Designing a minibinder for a plasmid stabilization system protein

The surface covered by this binder runs from a strand near the target's N terminus across neighboring helices, mixing aromatic and aliphatic side chains with polar and charged ones. The target is a plasmid stabilization system protein from Gammaproteobacteria.

Target sequence: MRFEYSFAFRDQLHDRFYYLARHIGQIATQELLDSFIAGFEGRVNGHPESTPLCIEAADLGFTTYHDYVDPKLQLRAIYRFSESEGIVYPLLFLSTKQSIRQALIQYCLRQ

The binder has 85 residues and meets this surface with a loop and its second and third helices.

Starting binder: MSIKEKILRPKKGERVPLWLVLVSMPVYVMFNPDATKEEKLEAAENLIKILDKLKGKEDEQANEEMKELREIAEEVIEEIKEEEQ

Structure prediction before any mutation:
């Protein structure tokens, strides 16, 4: 199964990297973010529809978006799956403290 | 376009594979004018570690781009060490 990361996801991941690297160093930050991505791809690979639908996205008319949360790291990925292409599209990378609705609005405005 | 330019000046709406997401984080630090020499050195070393983990996992074009990134990281390390002389 292929994963194709959006510009917004990469940008948000970089923002988190910069913030955390100031506190725990670049190597530890990279390992933390690698662990999140590995958990995300491992959960979704083969079972892309096993995670909850993103309610905030559905409220905005996007009824096929899913919400993956790592409760230990308090990080999340909002993604969609194209069954016809066999591709997962990770759209947003957020902490669990961030508003999903506001992030989705910003994502749509940048389109 | 070089891999350095692809990472530092991405196209709007561009979708990227995981390996590019992972390497881009240290690359941004390496070329950040506000980063200290120590931060840039750590980023270059981090990039080399990532590239070692990715070796052989991607197609021929990606492998060539990763070779270019490794050379860039080594050049940054050498440049920093020379400036401290």
């Amino acid at each position: 199964m292929r994963f194709e990361y959006s510009f917004a996801f990469r940008d948000q991941l970089h923002d988190r990297f910069y913030y955390l690297a100031r506190h725990i160093g670049q190597i530890a930050t990279q390992e933390l973010l690698d662990s999140f991505i590995a958990g995300f791809e491992g959960r979704v690979n083969g079972h892309p529809e096993s995670t909850p639908l993103c309610i905030e996205a559905a409220d905005l008319g996007f009824t096929t978006y899913h919400d993956y949360v790592d409760p230990k790291l308090q990080l999340r990925a909002i993604y969609r799956f194209s069954e016809s292409e066999g591709i997962v599209y990770p759209l947003l990378f957020l902490s669990t403290k961030q508003s999903i609705r506001q992030a989705l609005i910003q994502y749509c405005l940048r389109q | 376009m070089s891999i350095k330019e692809k990472i530092l000046r991405p196209k709007k709406g561009e979708r990227v594979p995981l390996w590019l997401v992972l390497v881009s984080m240290p690359v941004y630090v390496m070329f950040n004018p506000d980063a200290t020499k120590e931060e840039k050195l750590e980023a270059a070393e981090n990039l080399i570690k990532i590239l070692d983990k990715l070796k052989g996992k991607e197609d021929e074009q990606a492998n060539e781009e990763m070779k270019e990134l490794r050379e860039i990281a080594e050049e940054v390390i050498e440049e920093i060490k020379e400036e401290e002389q």

All structures and binding outcomes here are computed, and none has been tested by experiment. Each variant changes the parent sequence, meaning the best binder so far.

1. P10A, L22A and M25R alter the binder's loop and second helix. Pro10 rests on target Phe7 and Arg10, Leu22 grazes Gln30 and Asp34, and Met25 lies against Leu13, His14 and Phe17. How do these changes affect binding? Prediction: They erode it severely, and the parent sequence stays. No reliable bound arrangement emerges. Putting a charge into the largely hydrophobic site of Met25 is a plausible cause, though the other changes may contribute.

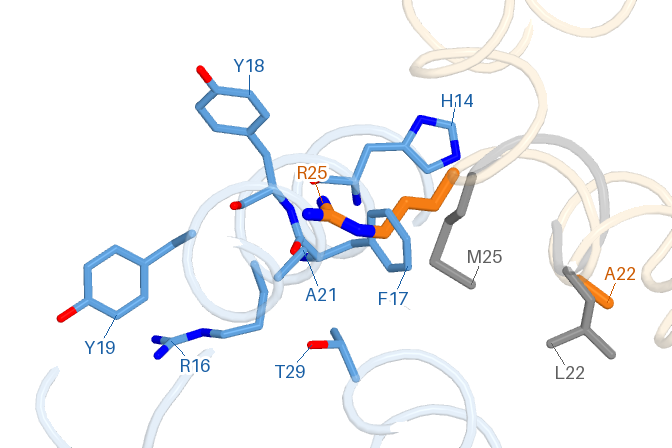
M25R and L22A, overlaid on the parent's pose near target His14, Phe17 and Tyr18, with old side chains gray, new ones orange and target residues blue. Throughout, dashed lines are the polar contacts of just the one model drawn; the text follows the consensus of the predictions, so the two can differ.

2. V21L and L22F enlarge neighbors in the second helix, where Val21 touches target Tyr5 and Leu22 skims Gln30 and Asp34. Would this variant be preferred over the parent sequence? Prediction: No, the parent binds far better. Leu21 adds target Arg10 and Leu13, while Phe22 meets Asp34 and Ile37 and bonds through its backbone to Gln30. However, binder Val16 loses its backbone hydrogen bond with target Tyr5, suggesting that the extra bulk displaces the loop.

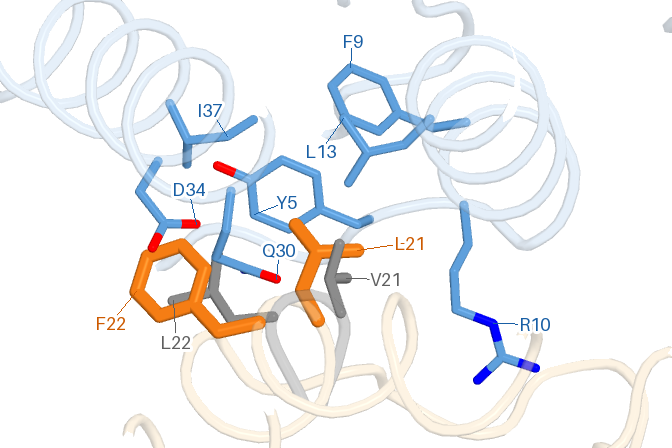
V21L and L22F with target Tyr5, Arg10, Leu13, Gln30, Asp34 and Ile37.

3. P10A, L22N and Y28W replace the proline on target Phe7 and Arg10, the leucine near Gln30 and Asp34, and the second-helix tyrosine against His14. What do they do to the strength of the complex? Prediction: They weaken it greatly. The binder cannot be placed with confidence, so there are no new contacts to reveal which change is responsible.

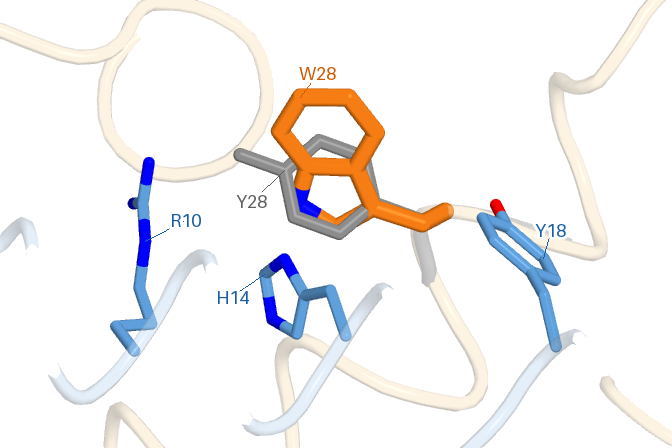
Y28W with target Arg10, His14 and Tyr18.

4. K49R replaces a third-helix lysine that only brushes target Ile27. Is this variant an improvement over the parent sequence? Prediction: Yes, an improvement, and K49R is carried forward. Arg49 settles against target Ile27 and forms a salt bridge with Glu31. Arginine keeps the positive charge, but its longer reach and broad guanidinium group probably suit this acidic partner better.

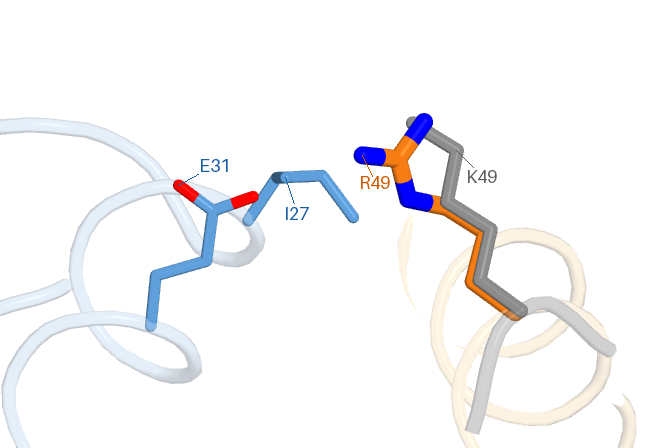
K49R with target Ile27 and Glu31.

5. E14L and S24V make polar positions hydrophobic. Glu14 in the loop lightly touches target Tyr5, Ser6 and Phe7, and Ser24 in the second helix sits against Arg10. How is binding affected? Prediction: Very negatively. The variant has no dependable bound pose. Valine removes a hydroxyl and adds a branch close to the target, which may be costly, but its effect cannot be separated from that of E14L.

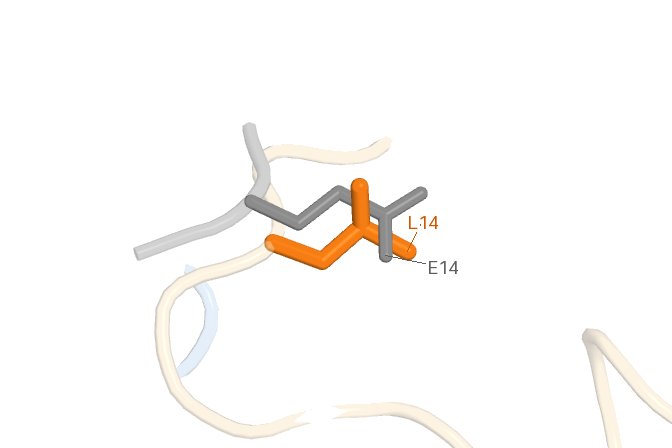
E14L, with no target residue close enough to be drawn.

6. K11E, A43E and I50L span the loop and third helix. Lys11 grazes target Phe7, the Ala43 backbone hydrogen-bonds to Gln26, and Ile50 leans on Gln30. Does this set help, hurt or make no difference? Prediction: It hurts badly. No convincing complex forms in the model. One possibility is that glutamate does not fit where a small alanine lets target Gln26 reach the binder's backbone.

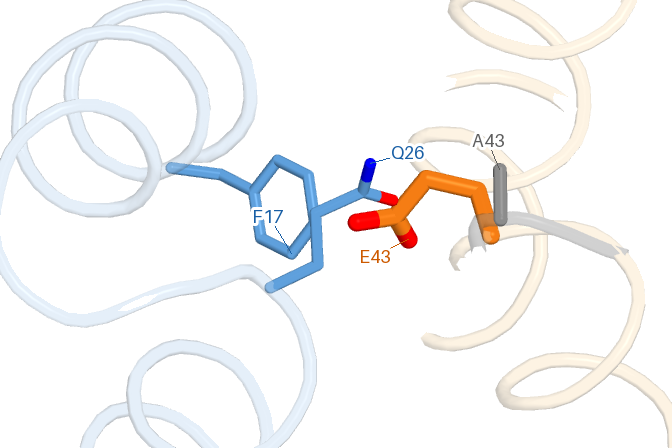
A43E, overlaid on the parent's pose, with target Phe17 and Gln26.

7. Y28W enlarges the ring against target His14, while E42S shortens a third-helix glutamate that contacts target Gln26 and hydrogen-bonds to its backbone. How does this pair change binding? Prediction: It erodes binding sharply. Trp28 still meets His14, but Ser42 hardly reaches Gln26, and binder Ser24 and Asn46 lose their packing against target Arg10 and Ile27, respectively. Both the missing hydrogen bond and the larger ring could matter.

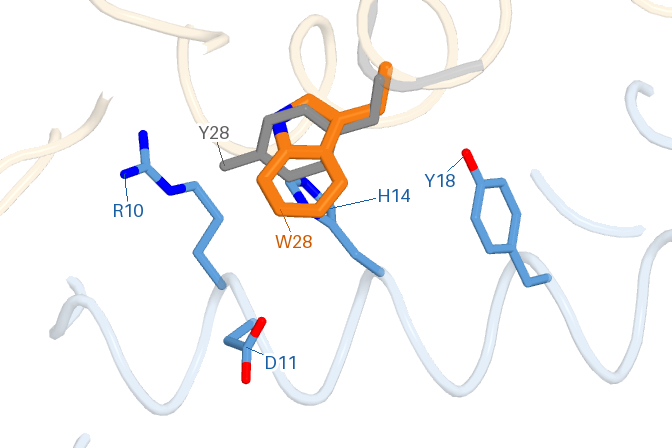
Y28W with target Arg10, Asp11, His14 and Tyr18.

8. R15H and Y28H introduce histidines. Arg15 in the loop touches target Tyr89 and forms a salt bridge with Glu4, but lies near the like-charged Arg80. Binder Tyr28 rests on target His14. Would this variant be preferred for engaging the target? Prediction: Yes, it binds better, and both changes are kept. His15 fits against target Glu4, Tyr5, Ser6 and Tyr89 and hydrogen-bonds to the backbone of Glu4 and Ser6, while His28 retains the His14 contact. A closer fit to the strand and less repulsion may outweigh the lost salt bridge, although neither change is tested alone.

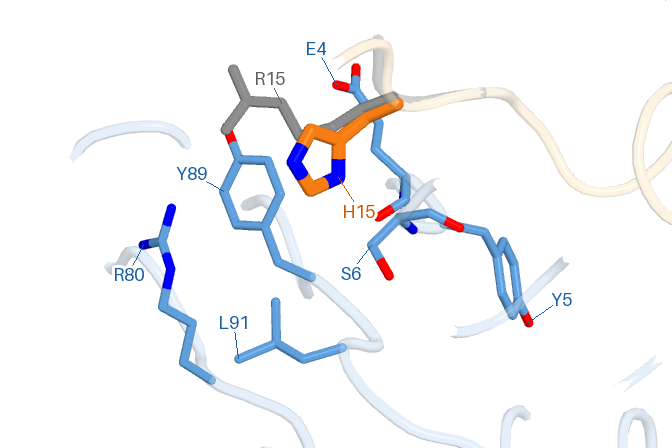
R15H with target Glu4, Tyr5, Ser6, Arg80 and Tyr89.

9. P10M and H28N replace the binder's proline on target Phe7 and Arg10 and its histidine on target His14. What happens to the strength of the complex? Prediction: It weakens. Met10 keeps Arg10 but loses Phe7, and Asn28 makes only glancing contact with target Arg10, His14 and Tyr18. Asparagine may be too small to supply the packing that a ring offers, though the loop change could share the blame.

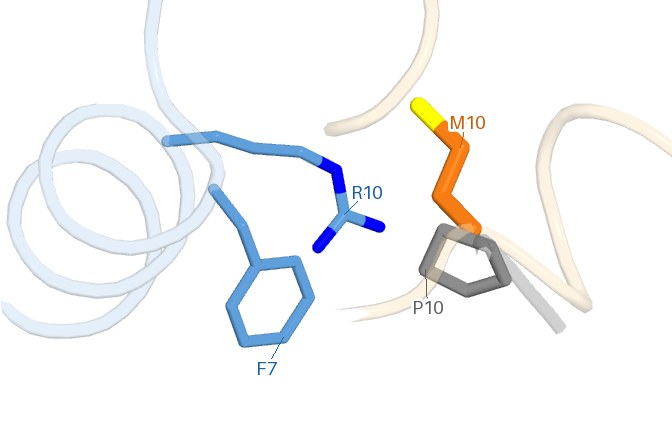
P10M with target Phe7 and Arg10.

10. V21I and M25W add bulk to the second helix, where Val21 meets target Tyr5 and Met25 nestles among Leu13, His14, Phe17 and Leu33. Is this an improvement for binding? Prediction: No, it is a large step backward. Ile21 gains target Arg10 and Leu13 and a backbone hydrogen bond to His14. Trp25 gives up Leu13 and Leu33, reaching Gln26 and bonding to Gln30. Binder Ser24 loses its hydrogen bond to target His14, so the larger side chains may be distorting the fit.

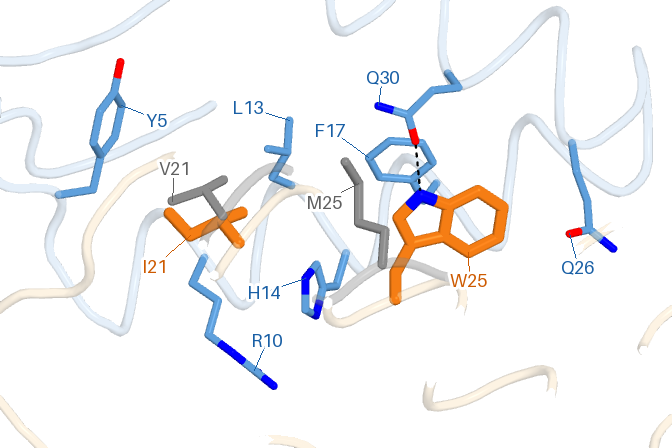
M25W and V21I with target Tyr5, Leu13, His14, Phe17, Gln26 and Gln30.

11. E45I replaces a third-helix glutamate that has no lasting contact with the target. How is binding affected? Prediction: It isn't, really, and the parent sequence stays. Ile45 makes no steady contact either, which suggests that a hydrophobic side chain offers little where it has no partner.

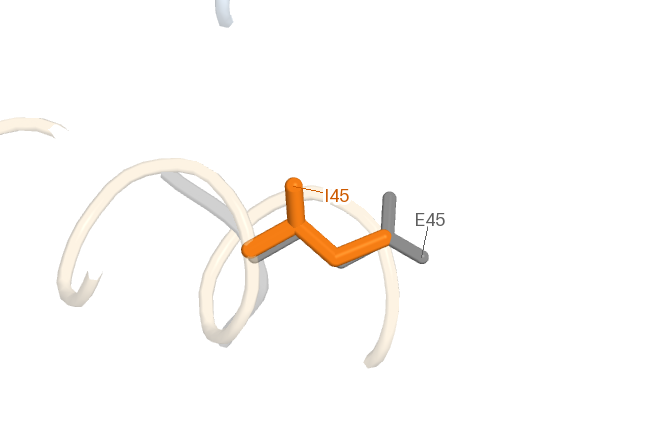
E45I, with no target residue near enough to be shown.

12. P10I, V16M and L20I exchange nonpolar residues. In the loop, Pro10 lies on target Phe7 and Arg10, and Val16 pairs backbone to backbone with Tyr5. Leu20 in the second helix has no steady target contact. Is this set helpful, harmful or neutral? Prediction: It helps, and all three changes are kept. Met16 preserves the backbone bond and reaches target Arg10, Ile10 makes only light contact, and Ile20 stays out of the interface. Binder Lys12, Ser24 and Arg49 gain packing against target Phe7, Arg10 and Glu31, respectively. Methionine's reach is an appealing explanation, but the gain belongs to the set.

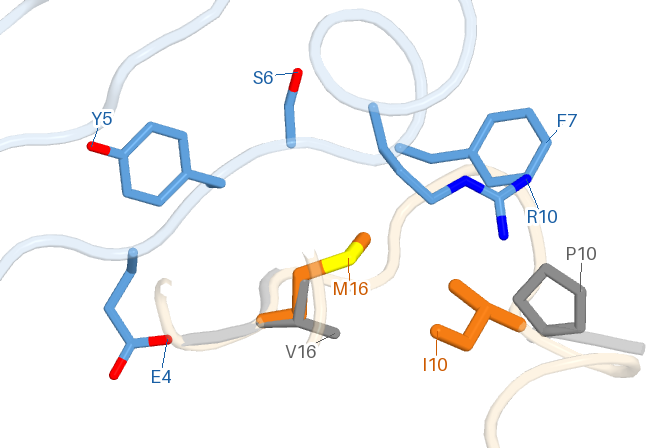
V16M and P10I with target Tyr5, Phe7 and Arg10.

13. M16R replaces the loop methionine that bonds to the backbone of target Tyr5 and lies along Arg10. How does it change binding? Prediction: It erodes binding heavily. The backbone bond survives, but neither Arg16 nor binder Ser24 packs against target Arg10. Methionine can cover the hydrocarbon part of that arginine, whereas another positive charge is probably unwelcome beside it.

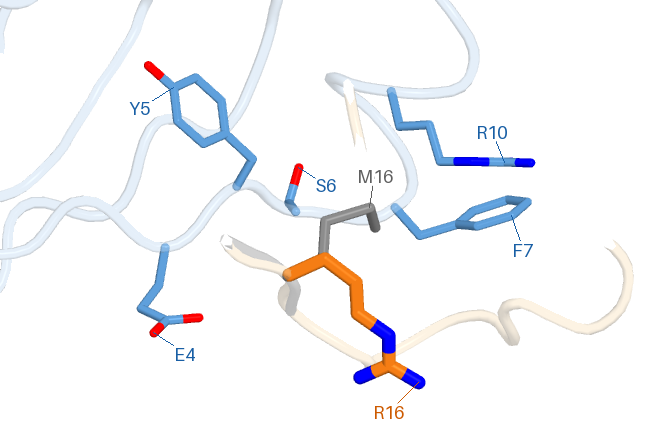
M16R with target Glu4, Tyr5 and Arg10.

14. G13P, A43L and R49P alter the loop and third helix. Gly13 brushes target Phe7, the Ala43 backbone bonds to Gln26, and Arg49 contacts Ile27 and pairs with Glu31. Would this variant be preferred over the parent sequence? Prediction: No, the parent binds far better. The variant's placement is uncertain. Proline at 49 cannot form the salt bridge and may disrupt the helix, while leucine at 43 could crowd target Gln26 and proline at 13 could strain the loop.

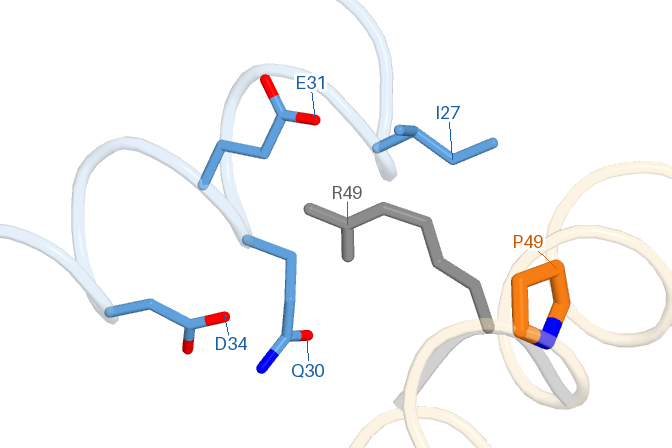
R49P, overlaid on the parent's pose, with target Ile27, Gln30, Glu31 and Asp34.

15. K12R, L22M and E42L affect the loop and both contacting helices. Lys12 rests on target Phe7, the Leu22 backbone bonds to Gln30, and Glu42 touches Gln26 and bonds to its backbone. What do these changes do to the complex? Prediction: They weaken it. Arg12 keeps Phe7 but also meets the like-charged target Arg110, Met22 retains its backbone bond, and Leu42 only skims Gln26 and Ile27. Repulsion and the lost hydrogen bond are both plausible costs.

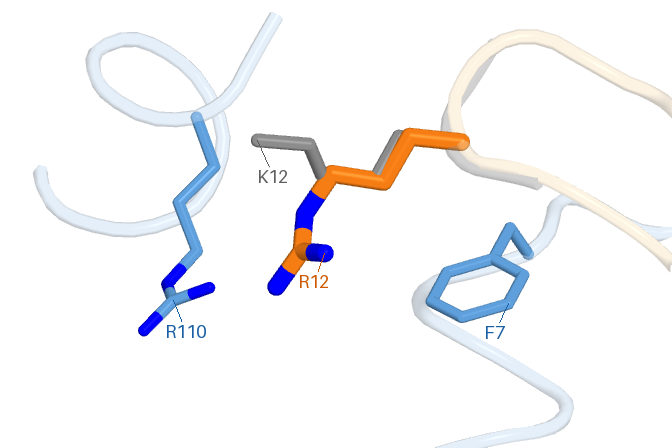
K12R with target Phe7 and Arg110.

16. H15I replaces the loop histidine lying against target Glu4, Tyr5, Ser6 and Tyr89. Is this variant an improvement for binding? Prediction: No, it is on par, and His15 stays. Ile15 keeps Glu4 and Tyr5 but loses Ser6 and Tyr89, so the histidine ring and its extra contacts appear dispensable here.

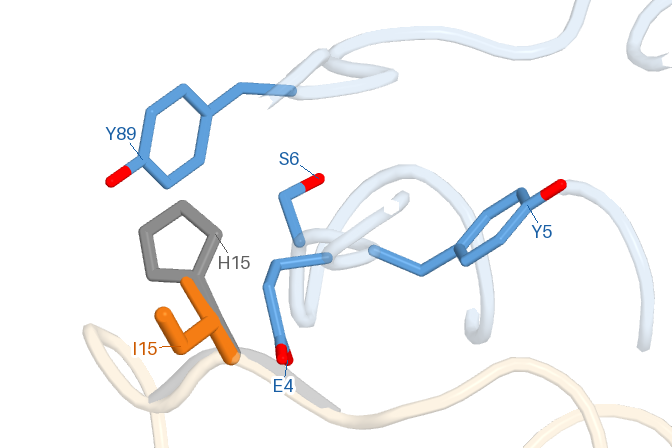
H15I with target Glu4, Tyr5, Ser6 and Tyr89.

The best design overall is variant 12, which carries P10I, R15H, V16M, L20I, Y28H and K49R. It is predicted to bind far better than the starting binder, with a confidently modeled interface.

Final binder: MSIKEKILRIKKGEHMPLWIVLVSMPVHVMFNPDATKEEKLEAAENLIRILDKLKGKEDEQANEEMKELREIAEEVIEEIKEEEQ

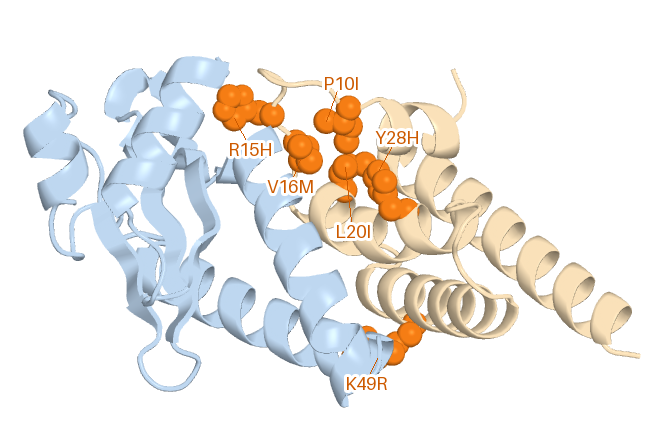
The whole final complex, with the target pale blue, the binder pale orange and side chains that differ from the start as orange spheres.

Along the target's strand, the predictions favor a loop whose backbone, at binder positions 14 and 16, hydrogen-bonds to target Phe7 and Tyr5. Uncharged side chains suit this stretch: histidine or isoleucine at 15, and methionine at 16 against target Arg10. Arginine at 16 is strongly disfavored, and positive charge near target Arg80 or Arg110 may also cost something.

In the second helix, the predictions favor moderately sized hydrophobic residues, with Leu18 and Val21 on target Tyr5 and Met25 against Leu13, His14 and Phe17. The small, polar Ser24 and the compact ring of His28 also engage target His14. Variants with more bulk at 21, 25 or 28 fare poorly even when they add contacts, although each carries other changes too.

In the third helix, the predictions favor Glu42 and a small Ala43 at target Gln26, Asn46 and Ile50 at Gln30, and Arg49 paired with Glu31, the one gain traced to a single change. They argue for keeping the hydrogen bond from position 42 and, more tentatively, for avoiding large side chains at 43 and proline within the helix.